Side-chain swaps in a minibinder against a cupin domain

The target was the (S)-ureidoglycine aminohydrolase cupin domain-containing protein from Alcaligenaceae: MSDKNPSLVRFSTGPLTNPTLGQPKRPLSGNACFRSVAMFEGYEGNVHGGVWESTSGTFQADTTGYIEFGHIVEGSCRVVDLDGTVNALGAGDSFVMPEGYHGRWEVDSFVKKIYFITKTA

The starting binder was a helical chain of 73 residues: NEMEKIKKEGLEMVQEYAPEDLEKFKEAVKNGKIYEALEELKEKYAGSEGDDEGHKMIFAIYDLKRKIKKVLQ

The predicted pose of the binder on its target:
């Protein structure tokens, strides 16, 4: 059997096992704590997918150089465009941040997403 | 030379995105172990690409690893 047929990669969205802990590099308010698990890396590191969680806080969003697809699996947040447009997201909502998106995340208590990002250049 | 450029880029990346790891990374570079140090950073920060600045670091790590492989071919 050839090793070259890739297997399906399932994203687990239950409790995170051995998460990477982090915090926003560019916080705006609050003390958000991030927990995340990488679940897919491919194409010489140009494509990544995983699960990410945040506690309450507000922090910048910046997708310069890549496109992000995200799906909220638990909790809620707002993602606010530079022009002030508020995009409320809750469990079951999907979104794309196109390359070069700038805005902010606002998390009142908790949010959990699956993410999939692709470097554009 | 190209390897010196890679070392400089790595130091700048760590200083920008993971300053708490800078001294350990400097020591690894001095000892000729930059590729191993990049692997350690990738493992330590795996999953951080789900946030704003974390993805920039992860992509930079992969770019540097690719450059090193190219130099050593």
């Amino acid at each position: 059997m050839s090793d070259k047929n890739p297997s399906l990669v399932r994203f687990s969205t239950g409790p995170l096992t051995n998460p990477t802990l982090g915090q926003p590099k560019r916080p705006l308010s609050g003390n958000a704590c991030f927990r995340s698990v990488a679940m897919f890396e491919g194409y010489e590191g140009n494509v990544h997918g995983g699960v990410w969680e945040s506690t309450s806080g507000t922090f910048q969003a910046d997708t310069t150089g890549y496109i992000e697809f995200g799906h909220i699996v638990e909790g809620s947040c707002r993602v606010v465009d530079l022009d002030g447009t508020v995009n409320a997201l809750g469990a079951g909502d999907s979104f794309v941040m196109p390359e070069g998106y700038h805005g902010r995340w606002e998390v009142d208590s908790f949010v959990k997403k699956i993410y999939f990002i692709t470097k554009t250049a | 030379n190209e390897m010196e450029k890679i070392k400089k880029e790595g130091l700048e990346m760590v200083q920008e995105y993971a300053p708490e790891d800078l001294e350990k990374f400097k020591e690894a570079v001095k000892n000729g172990k930059i590729y191993e140090a990049l692997e350690e950073l990738k493992e330590k920060y795996a999953g951080s690409e789900g946030d704003d600045e974390g993805h920039k670091m992860i992509f930079a790590i992969y770019d540097l690893k690719r450059k090193i492989k190219k130099v050593l071919q």

The site lay mostly on target strands, where H48, W52, Y66, Y115 and I117 sat among charged residues such as E41, D62, K113 and K119. The binder approached mainly through helix 3, helix 4 and the loop between them. All structures and outcomes here are model predictions, and experiments might show otherwise. Each variant was compared with the best design so far, the incumbent.

1. N1M changed the binder's terminus, which had no steady contact, and H55N replaced a helix 4 histidine hydrogen-bonded to target Y66. The pair was predicted to improve binding and became the incumbent. N55 kept that bond and also reached target I117, suggesting that a compact amide fitted well, although its effect was not isolated.

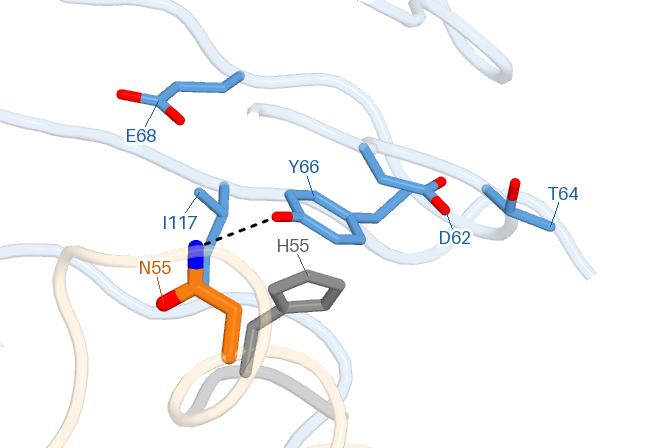
H55N near target Y66 and I117, with the old side chain gray, the new one orange and target residues blue. Dashes in these pictures mark polar contacts in a single prediction; some don't hold up in repeat predictions, and the text doesn't count them.

2. D52S and R66K altered helix 4, where D52 bonded to the backbone of target D62 and R66 touched target E44 and N46, close to K119. The modelled interaction got stronger, and both swaps were carried forward. The new residues kept similar contacts, perhaps with less repulsion from target D62 and K119.

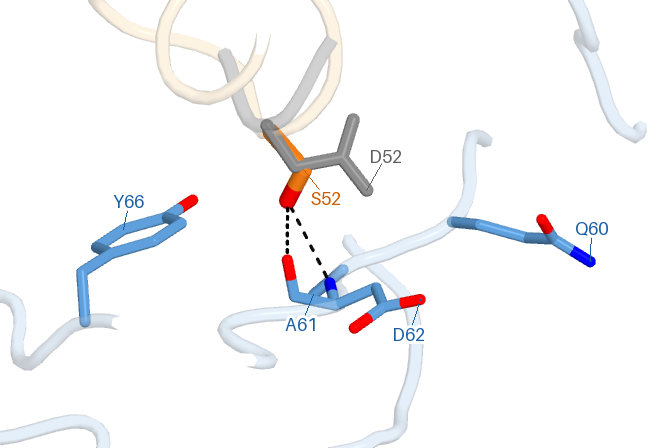
D52S beside target A61 and D62.

3. N55E and K66H replaced the binder's hydrogen-bond partners for target Y66 and N46. They were predicted to be very harmful. E55 bonded to target H48 and H66 to target E44 instead. Losing the original bonds, or placing a charge against target I117, may have been costly.

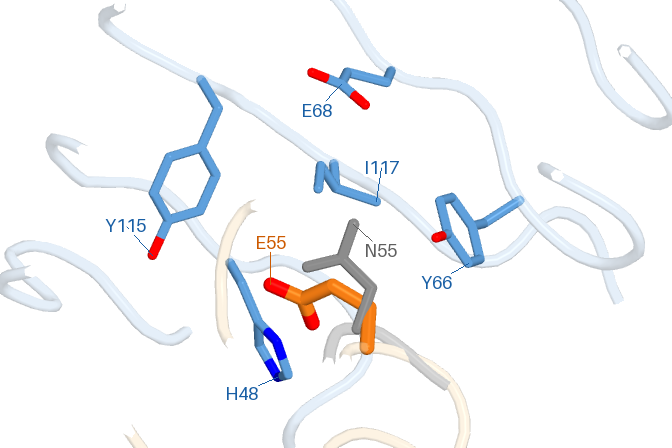
N55E among target H48, Y66 and I117.

4. E20A changed a helix 2 residue without steady contact, while G50S replaced the loop glycine whose backbone bonded to target K113. Predicted binding was greatly impaired. S50 met target W52 and Y115 but lost the K113 bond, suggesting little room for a side chain.

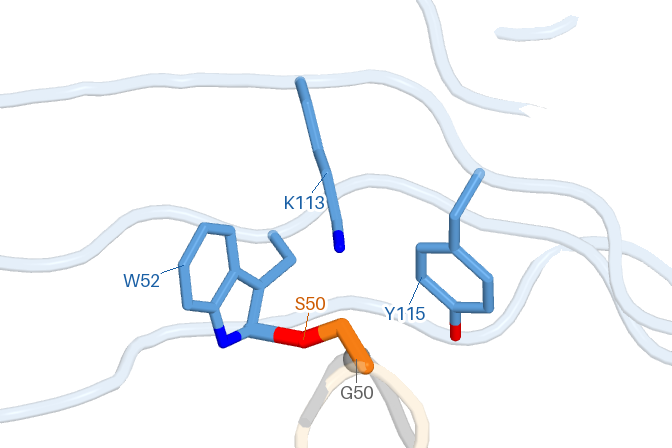
G50S near target W52, K113 and Y115.

5. G50A added a methyl group at the same position, and Y62F removed the hydroxyl from a helix 4 tyrosine bonded to target E41. The pair was expected to hurt. A50 kept the K113 bond but pressed against target W52 and Y115, while F62 retained its ring contacts without the hydrogen bond. Either could have contributed.

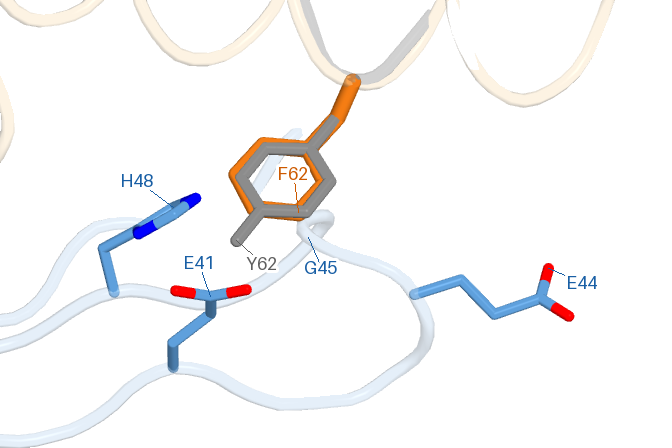
Y62F beside target E41, G45 and H48.

6. G47P replaced a helix 3 glycine whose backbone bonded to target S36, and K66H again removed the lysine touching target E44 and N46. The modelled interaction got much weaker. P47 lay against target T20 and L21 without the S36 bond, and H66 lost N46. Proline's rigidity may have distorted the helix end, though K66H was also a suspect.

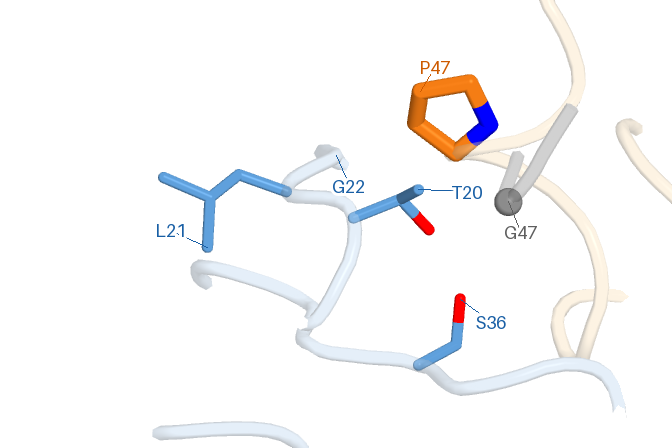
G47P near target T20, L21 and S36, with the old binder laid onto the new pose.

7. Y17N altered a helix 1 residue that grazed target K25, and D63Y removed a salt bridge to target K119. The swaps were predicted to be harmless, but the incumbent stayed. N17 still grazed K25 and Y63 found no steady partner, so the bridge seemed dispensable.

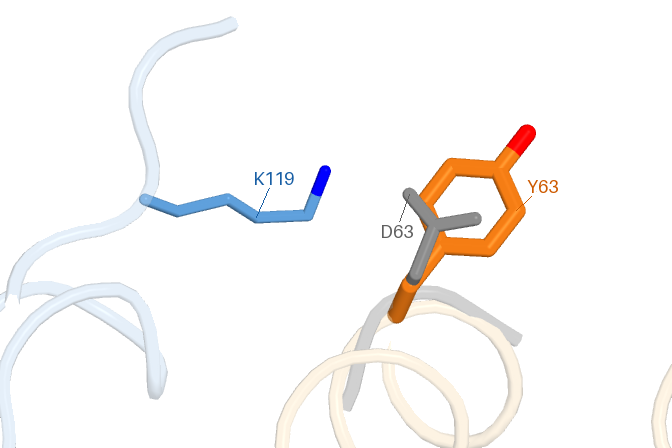
D63Y near target K119.

8. E16D shortened a helix 1 glutamate paired with target R26, and S48A altered a helix 3 serine that brushed target T20 and S36. Predicted binding hardly changed, leaving the incumbent in place. Both new residues made only marginal contact, suggesting that this salt bridge also mattered little.

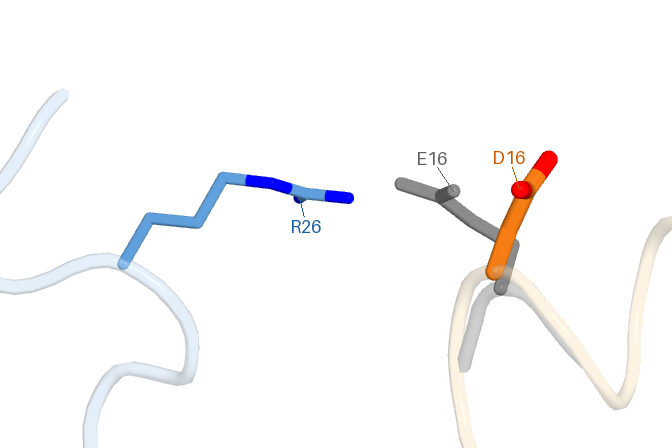
E16D near target R26.

9. I58Y and F59Q changed neighbours on helix 4: I58 rested on target H48, and F59 nestled among target N46, H48, Y66, I117, T118 and K119. The pair was expected to hurt badly. Y58 gained a bond to target E41, but Q59 only skimmed the surface, probably leaving a largely nonpolar patch poorly covered.

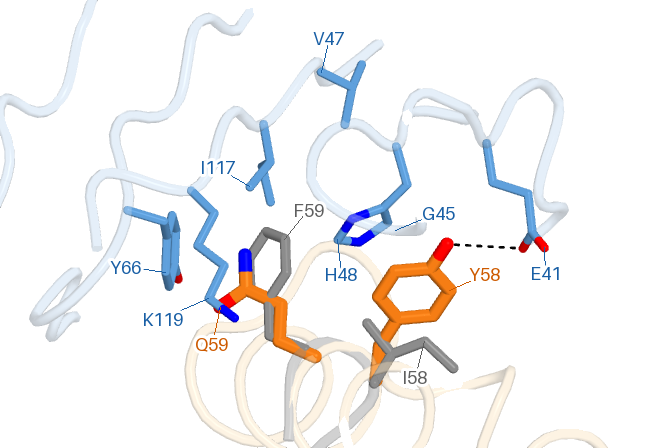
I58Y and F59Q among target E41, H48, Y66 and I117.

10. N55F replaced the amide bonded to target Y66, and F59W enlarged the ring in the adjacent patch. The modelled interaction got weaker. F55 spread over target H48, Y66, I117 and K119 without a hydrogen bond, while W59 retained only K119. The bulky rings may have competed for space.

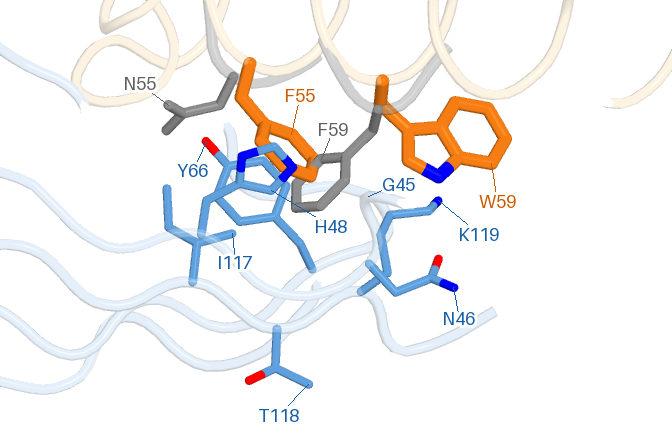
N55F and F59W near target H48, Y66, I117 and K119.

11. E49Y and G50S altered the loop, where E49 contacted target S36, H48 and Y115 and G50 bonded to target K113. They were predicted to impair binding severely. Y49 touched only Y115, and S50 lay against target W52 without the K113 bond. The resemblance to variant 4 pointed toward the serine.

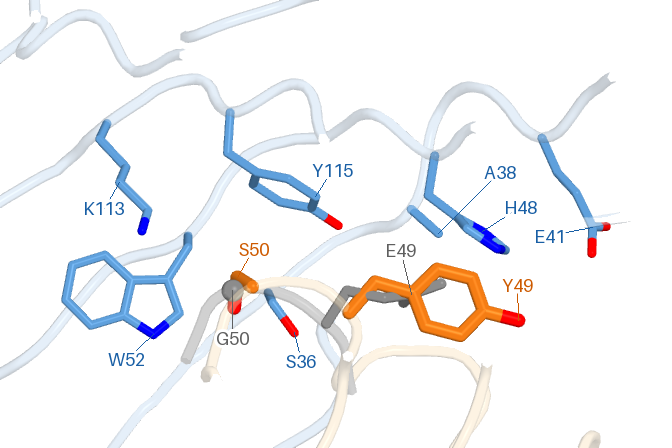
E49Y and G50S near target S36, W52, K113 and Y115.

12. A46V enlarged a helix 3 alanine whose backbone bonded to target T20, and E49H replaced the glutamate bonded to target S36 and H48. The variant was predicted to be harmful. V46 leaned on T20, and H49 touched H48 and bonded to target Y115. Both backbone bonds, to T20 and S36, were lost, which may have loosened the loop's seating.

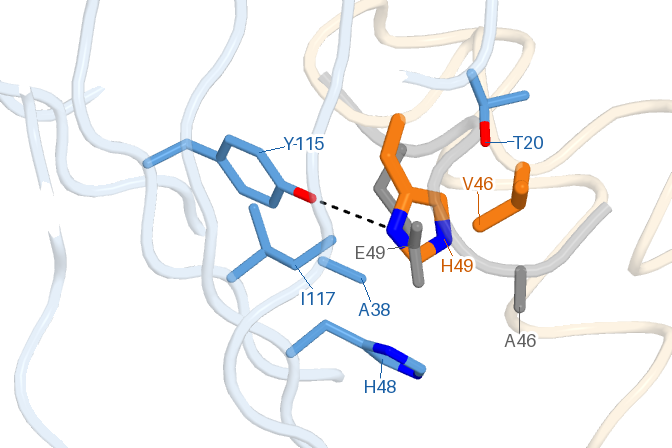
A46V and E49H near target T20, H48 and Y115.

13. E49R reversed the charge beside target H48, and F59W again enlarged the ring against target Y66 and I117. Modelled binding weakened sharply. R49 formed a salt bridge with target E41, while W59 kept most of the patch and bonded to target G45 and H48. These contacts did not readily explain the loss.

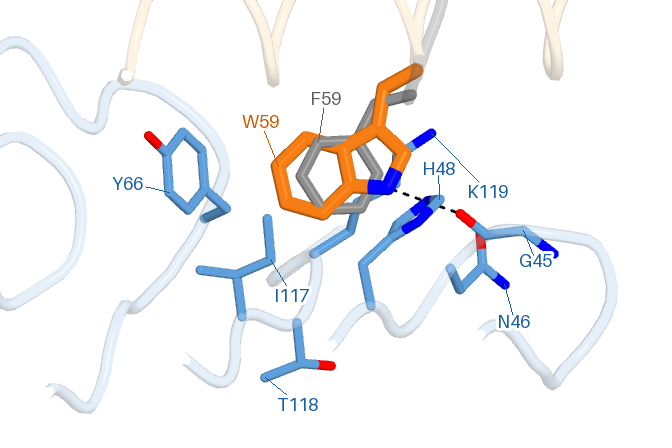
F59W among target G45, H48, Y66 and I117.

14. K56N removed a helix 4 lysine paired with target D62 and resting on target Y66, while F59M replaced the neighbouring ring. The swaps were expected to hurt. N56 made no steady contact and M59 reached only target Y66 and K119, so both charge pairing and nonpolar coverage probably suffered.

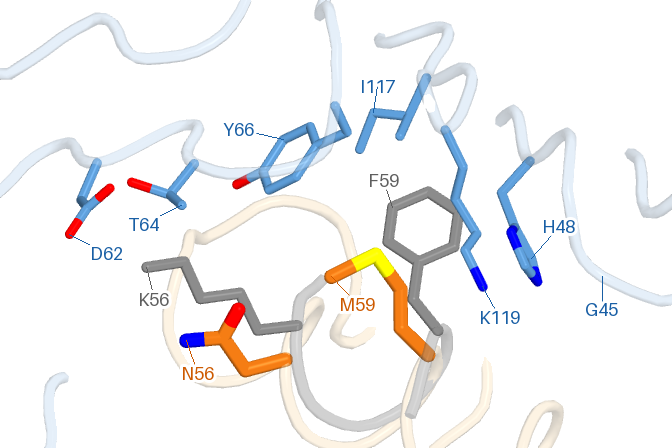
K56N and F59M near target D62, Y66 and K119.

15. E16D again shortened the partner of target R26, and K66R restored arginine against target E44 and N46. The predicted effect was neutral, and neither swap was kept. D16 only brushed R26, while R66 kept the N46 bond despite nearby target K119. Either long basic residue apparently served.

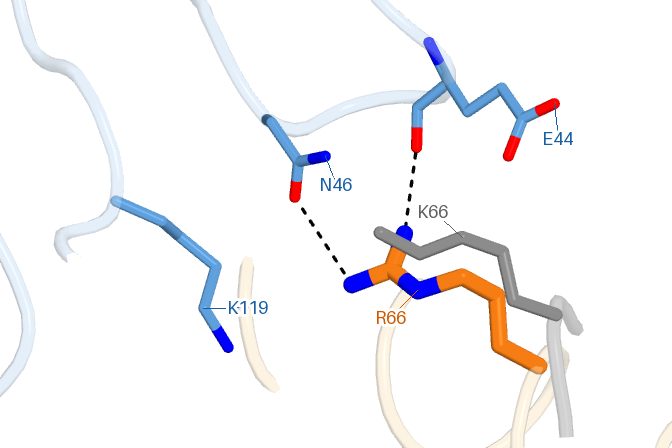
K66R near target E44, N46 and K119.

16. G50S replaced the glycine bonded to target K113, and Y62S removed the ring touching target E41, G45 and H48. The pair was predicted to be very harmful. S50 bonded to K113 but again abutted target W52 and Y115, and S62 reached only G45. Crowding at one position and lost coverage at the other were plausible causes.

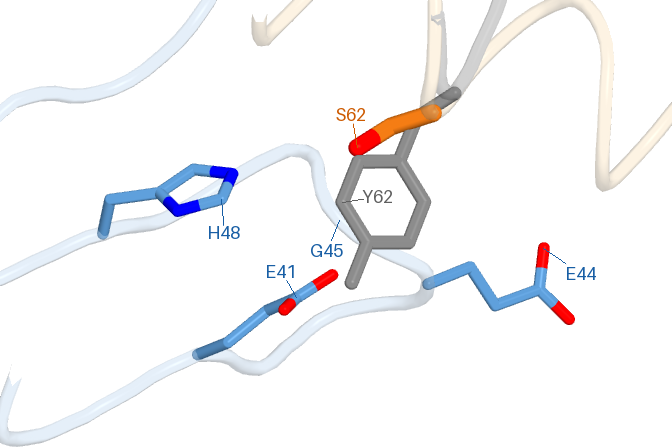
Y62S near target E41, G45 and H48.

17. K42A changed a helix 3 lysine without steady contact, and S52D restored aspartate at the backbone of target D62. The modelled interaction was about the same, so the incumbent remained. D52 kept that bond and paired with target R26, which may have offset any repulsion from D62.

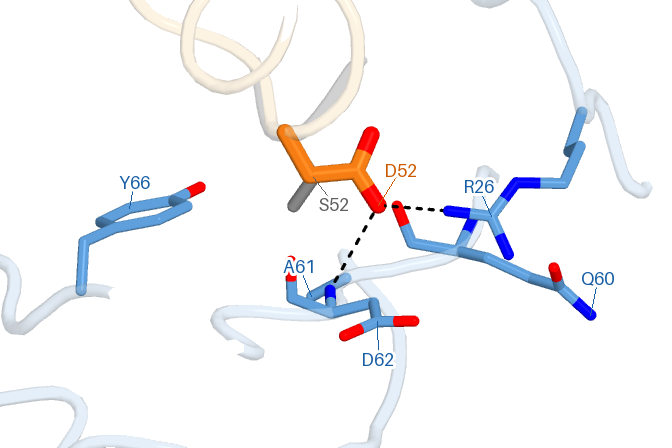
S52D between target R26 and D62.

18. E43K reversed a helix 3 charge with no steady partner, and E49Y replaced the glutamate touching target S36, H48 and Y115. The pair was predicted to improve binding and became the incumbent. K43 stayed clear of the target, and Y49 kept only the backbone bond to S36. Elsewhere, binder E20 paired with target K25, but the contacts did not clearly explain the gain. The result did strengthen the case against G50S in variant 11.

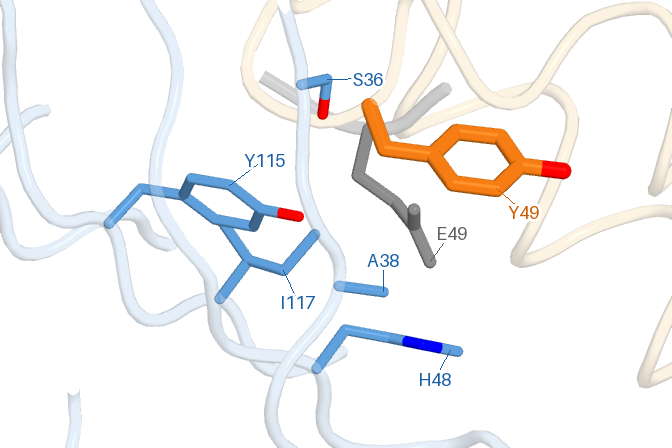
E49Y near target S36, H48 and Y115.

The best design carried N1M, E43K, E49Y, D52S, H55N and R66K. It was predicted to bind far better than the start, with a confidently modelled interface: MEMEKIKKEGLEMVQEYAPEDLEKFKEAVKNGKIYEALEELKKKYAGSYGDSEGNKMIFAIYDLKKKIKKVLQ

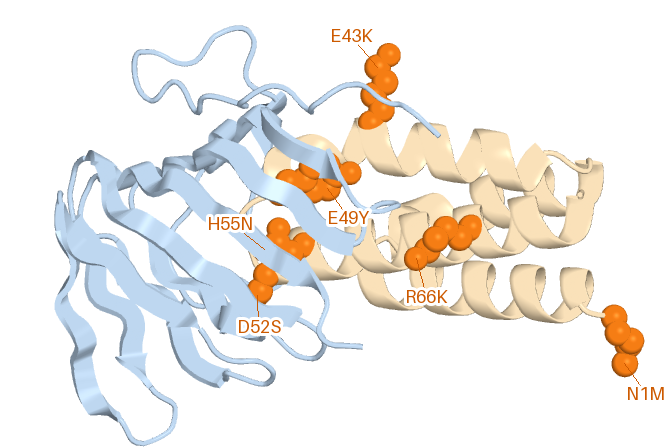
The final complex, with the target pale blue, the binder pale orange and side chains that differ from the start as orange spheres.

Because the swaps came in pairs, the preferences of single positions remain inferences. The predictions favor a binder anchored by helix 4, with phenylalanine at 59 over target H48, Y66 and I117, and a compact neutral hydrogen-bonding residue at 55 for target Y66. They also favor tyrosine at 62 for target E41, lysine at 56 for target D62, and lysine or arginine at 66 for target E44 and N46. In the loop, they favor glycine at 50, beside target W52, K113 and Y115, and a backbone bond from position 49 to target S36, which tyrosine preserved. Position 52 accepted serine or aspartate, and the salt bridges from 16 and 63 appeared optional. The predictions argue against a side chain at 50, proline at 47, histidine at 66, glutamate or phenylalanine at 55, and glutamine, methionine or tryptophan at 59.